# A minibinder against the helical face of RelE

The surface covered by this binder was a helical face of the addiction module toxin RelE. A proline, an alanine and several isoleucines formed a hydrophobic strip, bordered by glutamine, lysine, histidine and arginine. The binder, a 93-residue miniprotein, laid its second and third helices across that strip.

Target sequence: MVTEWSIETYETSGGSKPVDEFIQKQQPKTIAKIIHHNILLRQYGNRLGMPHAKNLGSGLFELRIRGKEEIRIFYCFKQKTVFLLHAFKKQTRKTPQRELEVALKRIEELLT

Starting binder sequence: MEDFDRIFERFLEYLENGGDNEPIFRELERLFPAARRFGEGVREVALEALAYFVLALDAEDEEERRFLVEQFKELWERFKELRREERRRRRSQ

Here is the predicted structure of the unmutated complex.
Amino acid sequence: MVTEWSIETYETSGGSKPVDEFIQKQQPKTIAKIIHHNILLRQYGNRLGMPHAKNLGSGLFELRIRGKEEIRIFYCFKQKTVFLLHAFKKQTRKTPQRELEVALKRIEELLT
Amino acid sequence: MEDFDRIFERFLEYLENGGDNEPIFRELERLFPAARRFGEGVREVALEALAYFVLALDAEDEEERRFLVEQFKELWERFKELRREERRRRRSQ
């Protein structure tokens, strides 16, 4: 379909890609679930919602990979591209503020 | 480079015949990084094929499993097409 979205991952000034590195360290079942959610994100873009994605406001979104391990990936949109900003394992019911702050800094850098 | 056509052949046979999942998951730990080394386009198809294989292994429902196996087969055919196109371009250069 010509309406498919592109996915890119945040790249640091030093050239590393923290989200890619995070994904590569996960167990195969978790990697497969992440890839499947990325397929959904490419198809639906900003129309992807619960239970797979949550709009956090101010242009920030959260991919929700559930299972034995709970994975969260913060992302945003720039034109027809989805940018994956930050990934982490969720170990508490509330998202730690530090994880949110990482994503907010990266979205600011990307959109300026 | 890993021979992903032979790997995908073994995976299809495994989905049909069953077996112990532990050796398969250990092999997958090496295969996901290996798939990332393909160039753009081929890499995405290879990674998606591996993902559908893993999801098919974990499927709870027979209808869901059949769907996931079909997605795996379709991506494997696309992978073969892309690799064939890549080889033809190399020879014409």

All structures and binding outcomes here came from computation, not from experiment. Each variant was built on the template, meaning the best design up to that point, and its changes were carried forward only if it ranked higher.

## The hydrophobic centre and the scaffold

The first variant changed binder Phe32 to Met, Ala51 to Trp and Leu55 to Ile, and was predicted to bind far worse. In the template, Phe32 on helix 2 lay against target Pro28, Ile31 and Ile35. On helix 3, Ala51 met target Ala32 and Ile35, while Leu55 met target Ala32 and His36. The variant could not be placed reliably on RelE. Tryptophan may have been too large for the space alanine occupied, though that change was never tested alone.

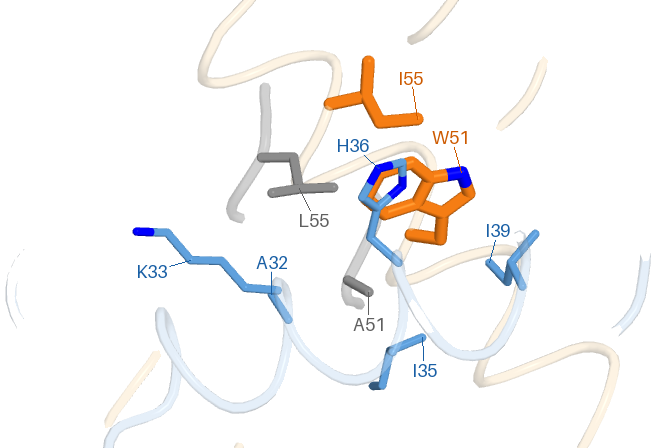
Ala51 to Trp and Leu55 to Ile, with old side chains in gray, new ones in orange, and target Ala32, Lys33, Ile35, His36 and Ile39 in blue. In every panel, a dashed line is a polar contact in that particular model; the description keeps to bonds found in a majority of the models.

Changing binder Glu2 to Leu and Tyr14 to Leu left predicted affinity about the same. Neither position, in the N-terminal loop and helix 1 respectively, held a steady contact with RelE before or after. The template was kept.

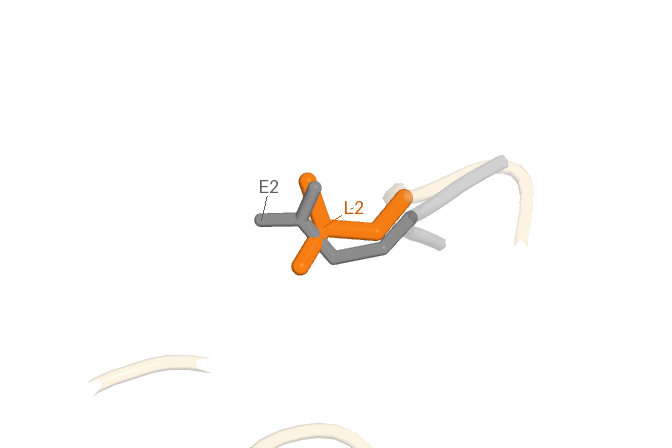
Glu2 to Leu, with no target residue near enough to draw.

With binder Ile7 to Leu in helix 1 and Asp20 to Lys in a loop, the design ranked far lower. The contacts did not explain this, since neither the old nor the new residues steadily touched the target. An effect on the binder's own fold was one possibility.

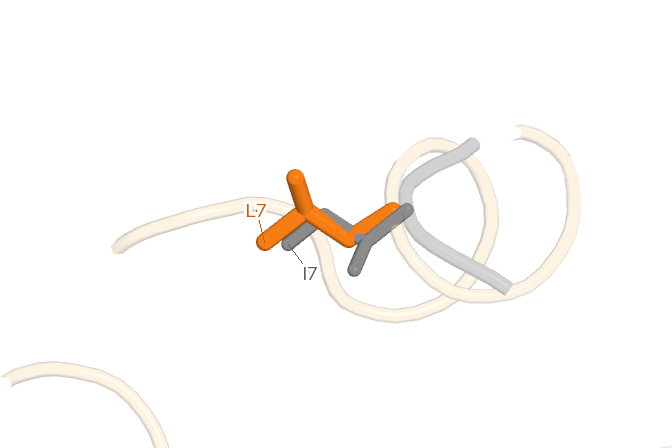
Ile7 to Leu, with no target residue within drawing range.

## Helix 2 and the patch around target Pro28

Predicted affinity fell sharply when binder Glu29 was changed to Leu and Lys73 to Arg. Glu29 had rested on target Pro28, whereas Lys73 on helix 4 had no lasting contact with RelE. The variant gave no trustworthy binding geometry. Its location made position 29 the likelier cause, although the previous variant had shown that changes outside the interface could also be costly.

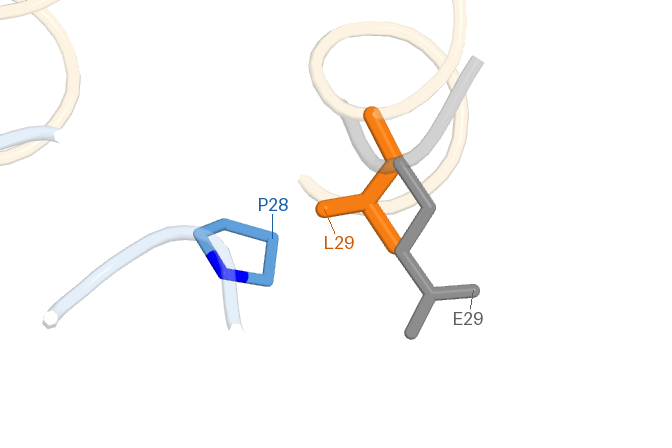
Glu29 to Leu beside target Pro28, with the variant overlaid on the template's pose.

Binder Phe25 to Ser, paired with Leu50 to Ala, was predicted to weaken binding greatly. The Phe25 ring had lain against target Lys29, whose long aliphatic stem can serve as a hydrophobic surface. Leu50 on helix 3 had made no steady target contact. The variant's placement was uncertain, and shrinking both side chains may have removed packing at the interface and within the binder together.

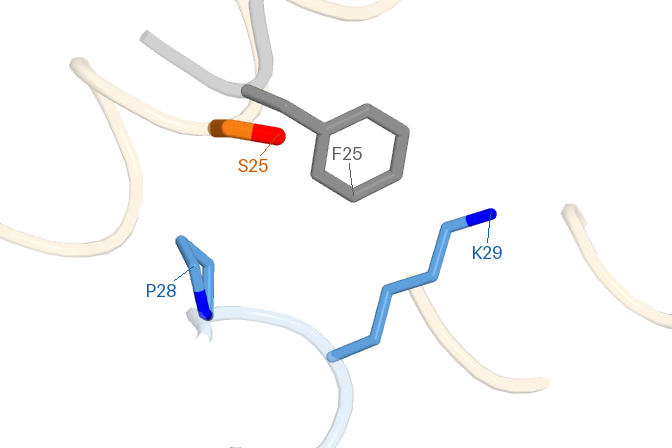
Phe25 to Ser near target Pro28 and Lys29.

A variant combining binder Phe25 to Asn, Leu28 to Phe and Phe32 to Tyr ranked far below the template. The original residues had formed a nonpolar face on helix 2, with Phe25 on target Lys29 and both Leu28 and Phe32 on target Pro28. No dependable complex emerged. Extra bulk at position 28 and polar groups on either side plausibly spoiled the fit.

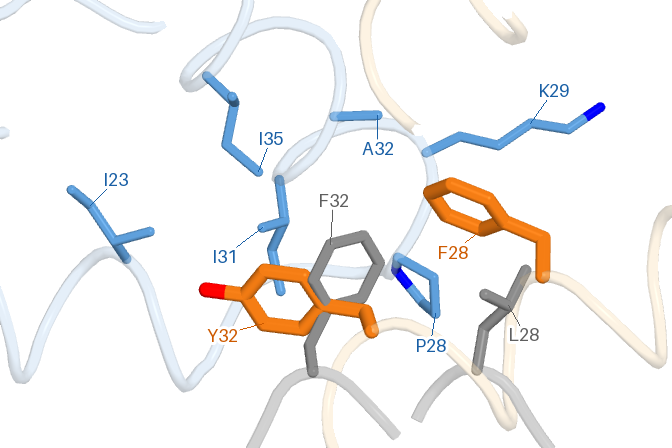
Phe32 to Tyr and Leu28 to Phe among target residues including Pro28, Ile31, Ala32 and Ile35.

Binder Phe25 to Asn, Glu29 to Leu and Phe32 to Leu together brought a large fall in predicted affinity. Helix 2 had covered target Pro28, Lys29, Ile31 and Ile35 through these positions, and the variant had no well-defined position on that patch. Leucine kept position 32 hydrophobic but lacked the ring's broad surface. Both accompanying changes had already appeared in low-ranking variants, so the cause remained open.

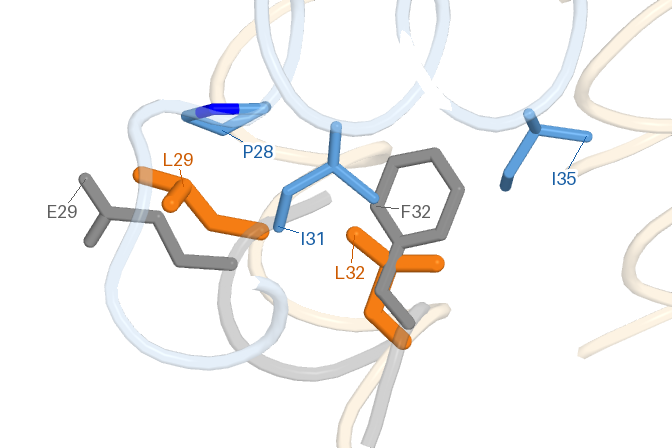
Phe32 to Leu and Glu29 to Leu facing target Pro28, Ile31 and Ile35.

Changing binder Phe32 to Met and Leu47 to Ile gave a design predicted to bind much worse. In the template, Leu47 on helix 3 only grazed target Ile35, which Phe32 also contacted. Both changes preserved hydrophobicity, yet the binder could no longer be positioned with confidence. This suggested that side-chain shape mattered here, or that the branched isoleucine suited the helix less well.

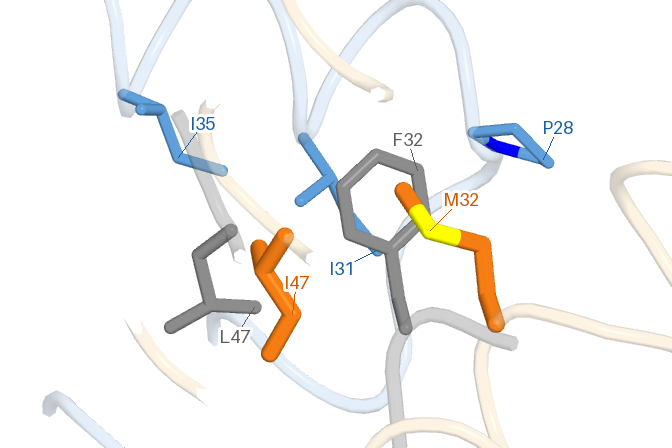
Phe32 to Met and Leu47 to Ile near target Pro28, Ile31 and Ile35.

## The polar rim and its neighbouring packing

The variant with binder Glu29 to Tyr and Asp58 to Leu ranked much lower. Glu29 had touched target Pro28, and Asp58 on helix 3 had formed a salt bridge with target Lys29. The changes removed negative charge near that lysine and added a bulky ring by the proline. Without a reliable model of the complex, neither effect could be singled out.

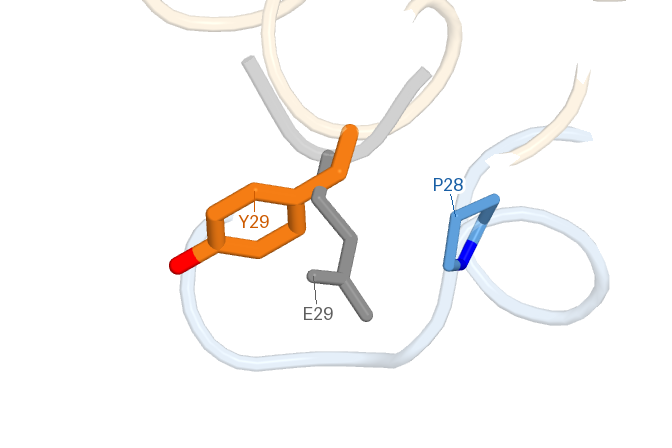
Glu29 to Tyr next to target Pro28, with the variant superimposed on the template's pose.

Binder Leu28 to Val, Glu48 to Arg and Val54 to Leu were predicted to weaken binding severely. Glu48 had lain along target Ile39 and made a salt bridge with target Arg42. Leu28 had met target Pro28, and Val54 had met target Lys29 and Ala32. No convincing bound arrangement was found. Repulsion between the new arginine and target Arg42 was a reasonable explanation, but the altered sizes at positions 28 and 54 could also have contributed.

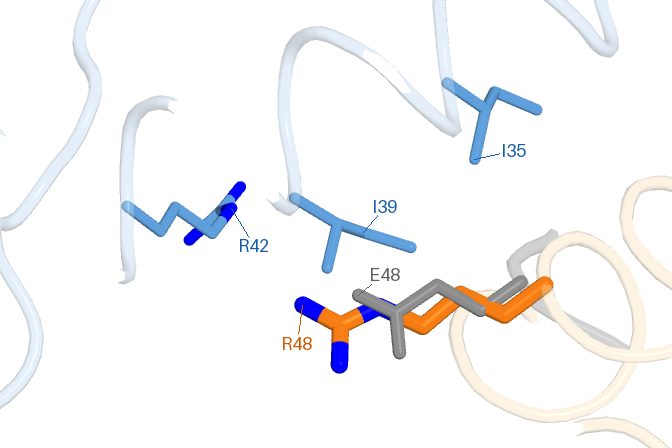
Glu48 to Arg with target Ile35, Ile39 and Arg42.

After binder Leu28 to Ile, Phe32 to Arg and Arg36 to Tyr, predicted affinity fell steeply. These helix 2 positions had spanned the target from Gln24, touched by Arg36, to the hydrophobic patch under Leu28 and Phe32. The variant's contacts could not be established. A charged arginine probably suited target Ile31 and Ile35 poorly, as they offered nothing to compensate for burying it.

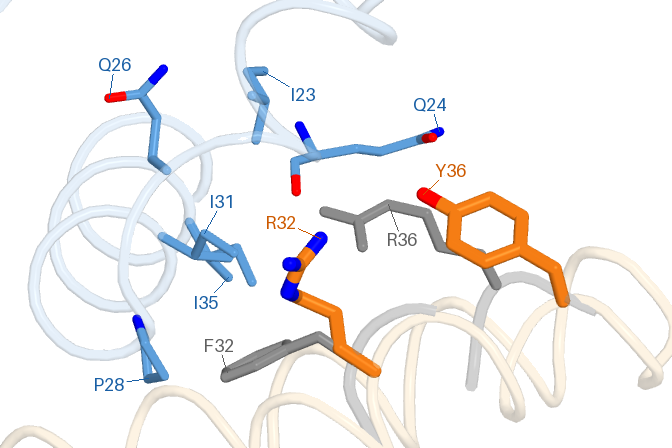
Phe32 to Arg and Arg36 to Tyr, overlaid on the template's pose, near target Gln24, Pro28, Ile31 and Ile35.

At the same binder positions, Leu28 to Met, Phe32 to Tyr and Arg36 to Glu ranked far lower than the template. The earlier packing against target Gln24, Pro28, Ile31 and Ile35 gave way to an uncertain placement. Tyrosine kept the ring but may have pushed a hydroxyl into nonpolar surroundings. The more flexible methionine and the charge reversal at position 36 were also possible causes.

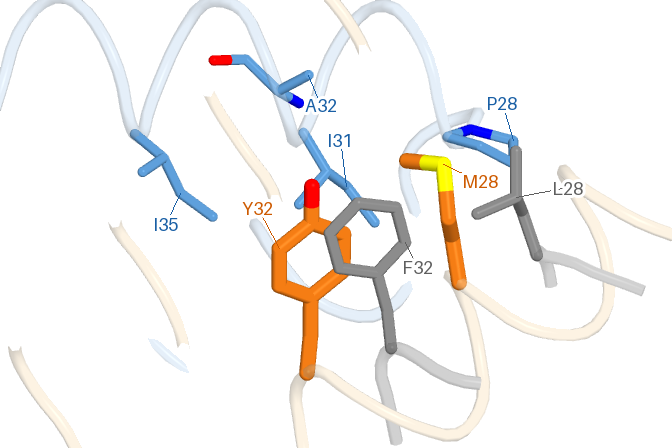
Phe32 to Tyr and Leu28 to Met beside target Pro28, Ile31, Ala32 and Ile35.

## The stretch from target Lys29 to Arg42

A variant carrying binder Met1 to His, Glu2 to Leu and Glu44 to Gln was predicted to bind better. Glu44 on helix 3 had made no steady target contact, but Gln44 lay against target Arg42 and hydrogen-bonded to it, as an amide oxygen can with a guanidinium group. Binder Glu48 also gained packing against target Ile35. Positions 1 and 2 stayed off the interface, and Glu2 to Leu had earlier been part of a neutral variant. Gln44 was therefore the likeliest contributor, though it was not isolated. All three changes entered the new template.

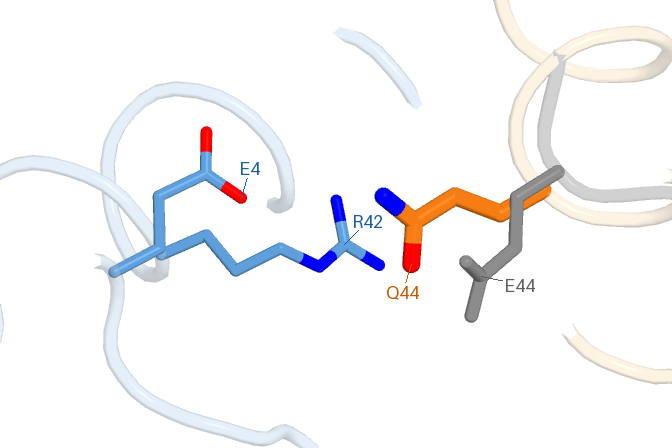
Glu44 to Gln with target Glu4 and Arg42.

On that template, binder Glu48 to Asp and Asp58 to Leu ranked higher, and both were carried forward. The shorter Asp48 kept the salt bridge to target Arg42 and the packing against target Ile39. It gave up contact with target Ile35, against which binder Leu47 now settled. Leu58 lost the salt bridge to target Lys29 but still lay against it, presumably along the aliphatic stem. Asp58 to Leu had fared badly alongside Glu29 to Tyr, which suggested that the tyrosine, or the different background, accounted for that earlier loss.

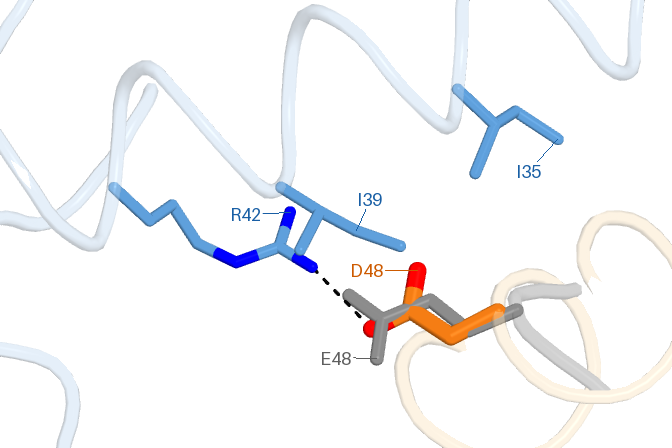
Glu48 to Asp beside target Ile35, Ile39 and Arg42.

Binder Phe32 to Gln, Leu55 to Trp and Leu58 to Met produced a large drop in predicted affinity. In the template, Phe32 covered target Pro28, Ile31 and Ile35, while Leu55 touched target His36 and Leu58 touched target Lys29. The variant lacked a credible bound position. A polar amide on the hydrophobic patch may have been responsible, as may crowding by the tryptophan.

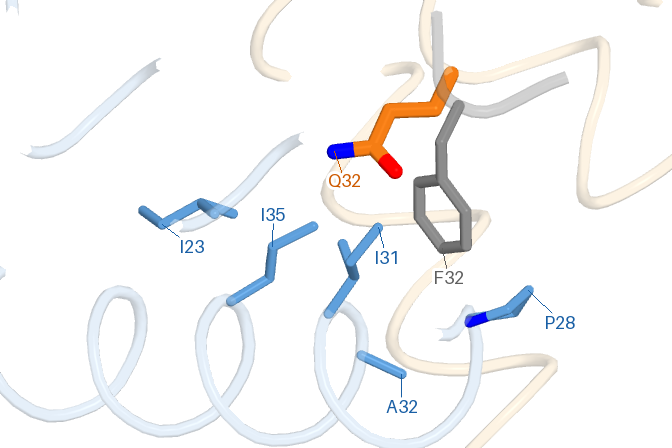
Phe32 to Gln, superimposed on the template's pose, near target Ile23, Pro28, Ile31, Ala32 and Ile35.

With binder Phe25 to Asn and Gln44 to Arg, the design was predicted to bind far worse. Asn25 lost the contact that the ring had made with target Lys29. Arg44 formed a salt bridge with target Glu4 and still touched target Arg42, but this brought like charges close together. Binder Leu47 also lost its packing against target Ile35. The lost packing and the repulsion apparently outweighed the new salt bridge.

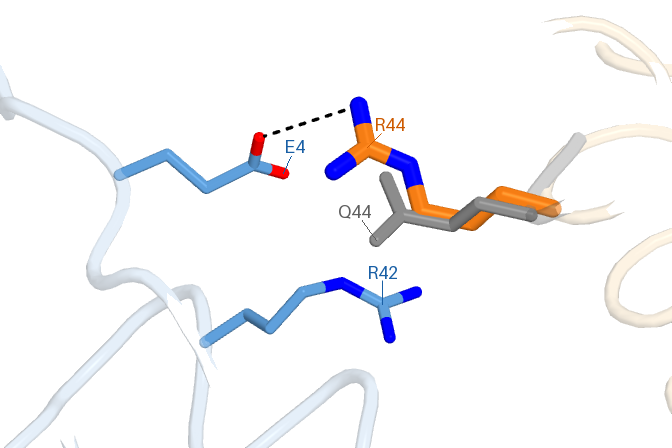
Gln44 to Arg with target Glu4 and Arg42.

## The interface as a whole

The best design carried Met1 to His, Glu2 to Leu, Glu44 to Gln, Glu48 to Asp and Asp58 to Leu. It ranked higher than the starting binder, and its interface was modelled with confidence.

Final binder sequence: HLDFDRIFERFLEYLENGGDNEPIFRELERLFPAARRFGEGVRQVALDALAYFVLALLAEDEEERRFLVEQFKELWERFKELRREERRRRRSQ

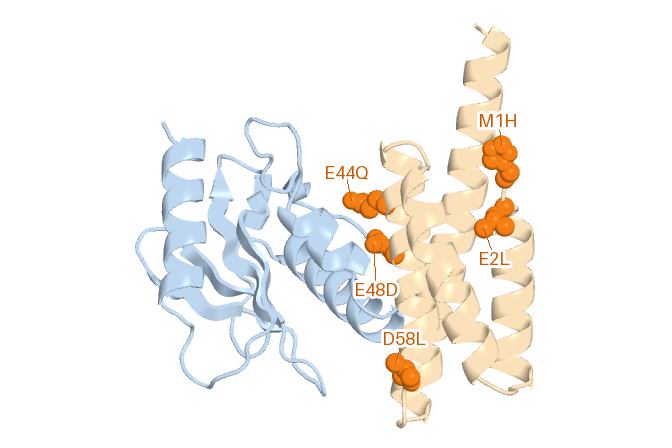
The final complex, with RelE in pale blue, the binder in pale orange, and side chains that differ from the start as orange spheres.

The predictions favored keeping the binder's helix 2 face intact: Phe25 on target Lys29, Leu28 and Glu29 on target Pro28, Phe32 across target Pro28, Ile31 and Ile35, and Arg36 by target Gln24. Every variant that altered this face ranked far lower, although each carried more than one change. On helix 3, the favored design kept a small Ala51 against target Ala32 and Ile35, with Leu47, Tyr52, Val54 and Leu55 supplying aliphatic and aromatic packing around it.

At the rim, the predictions favored a neutral amide at binder position 44 and a short acid at 48, both facing target Arg42, together with leucine at 58 against target Lys29. They argued against positive charge near target Arg42, polar replacements for binder Phe25 or Phe32, and tryptophan at binder position 51 or 55. They also counselled caution with scaffold changes, since positions without any steady target contact could still lower predicted affinity sharply.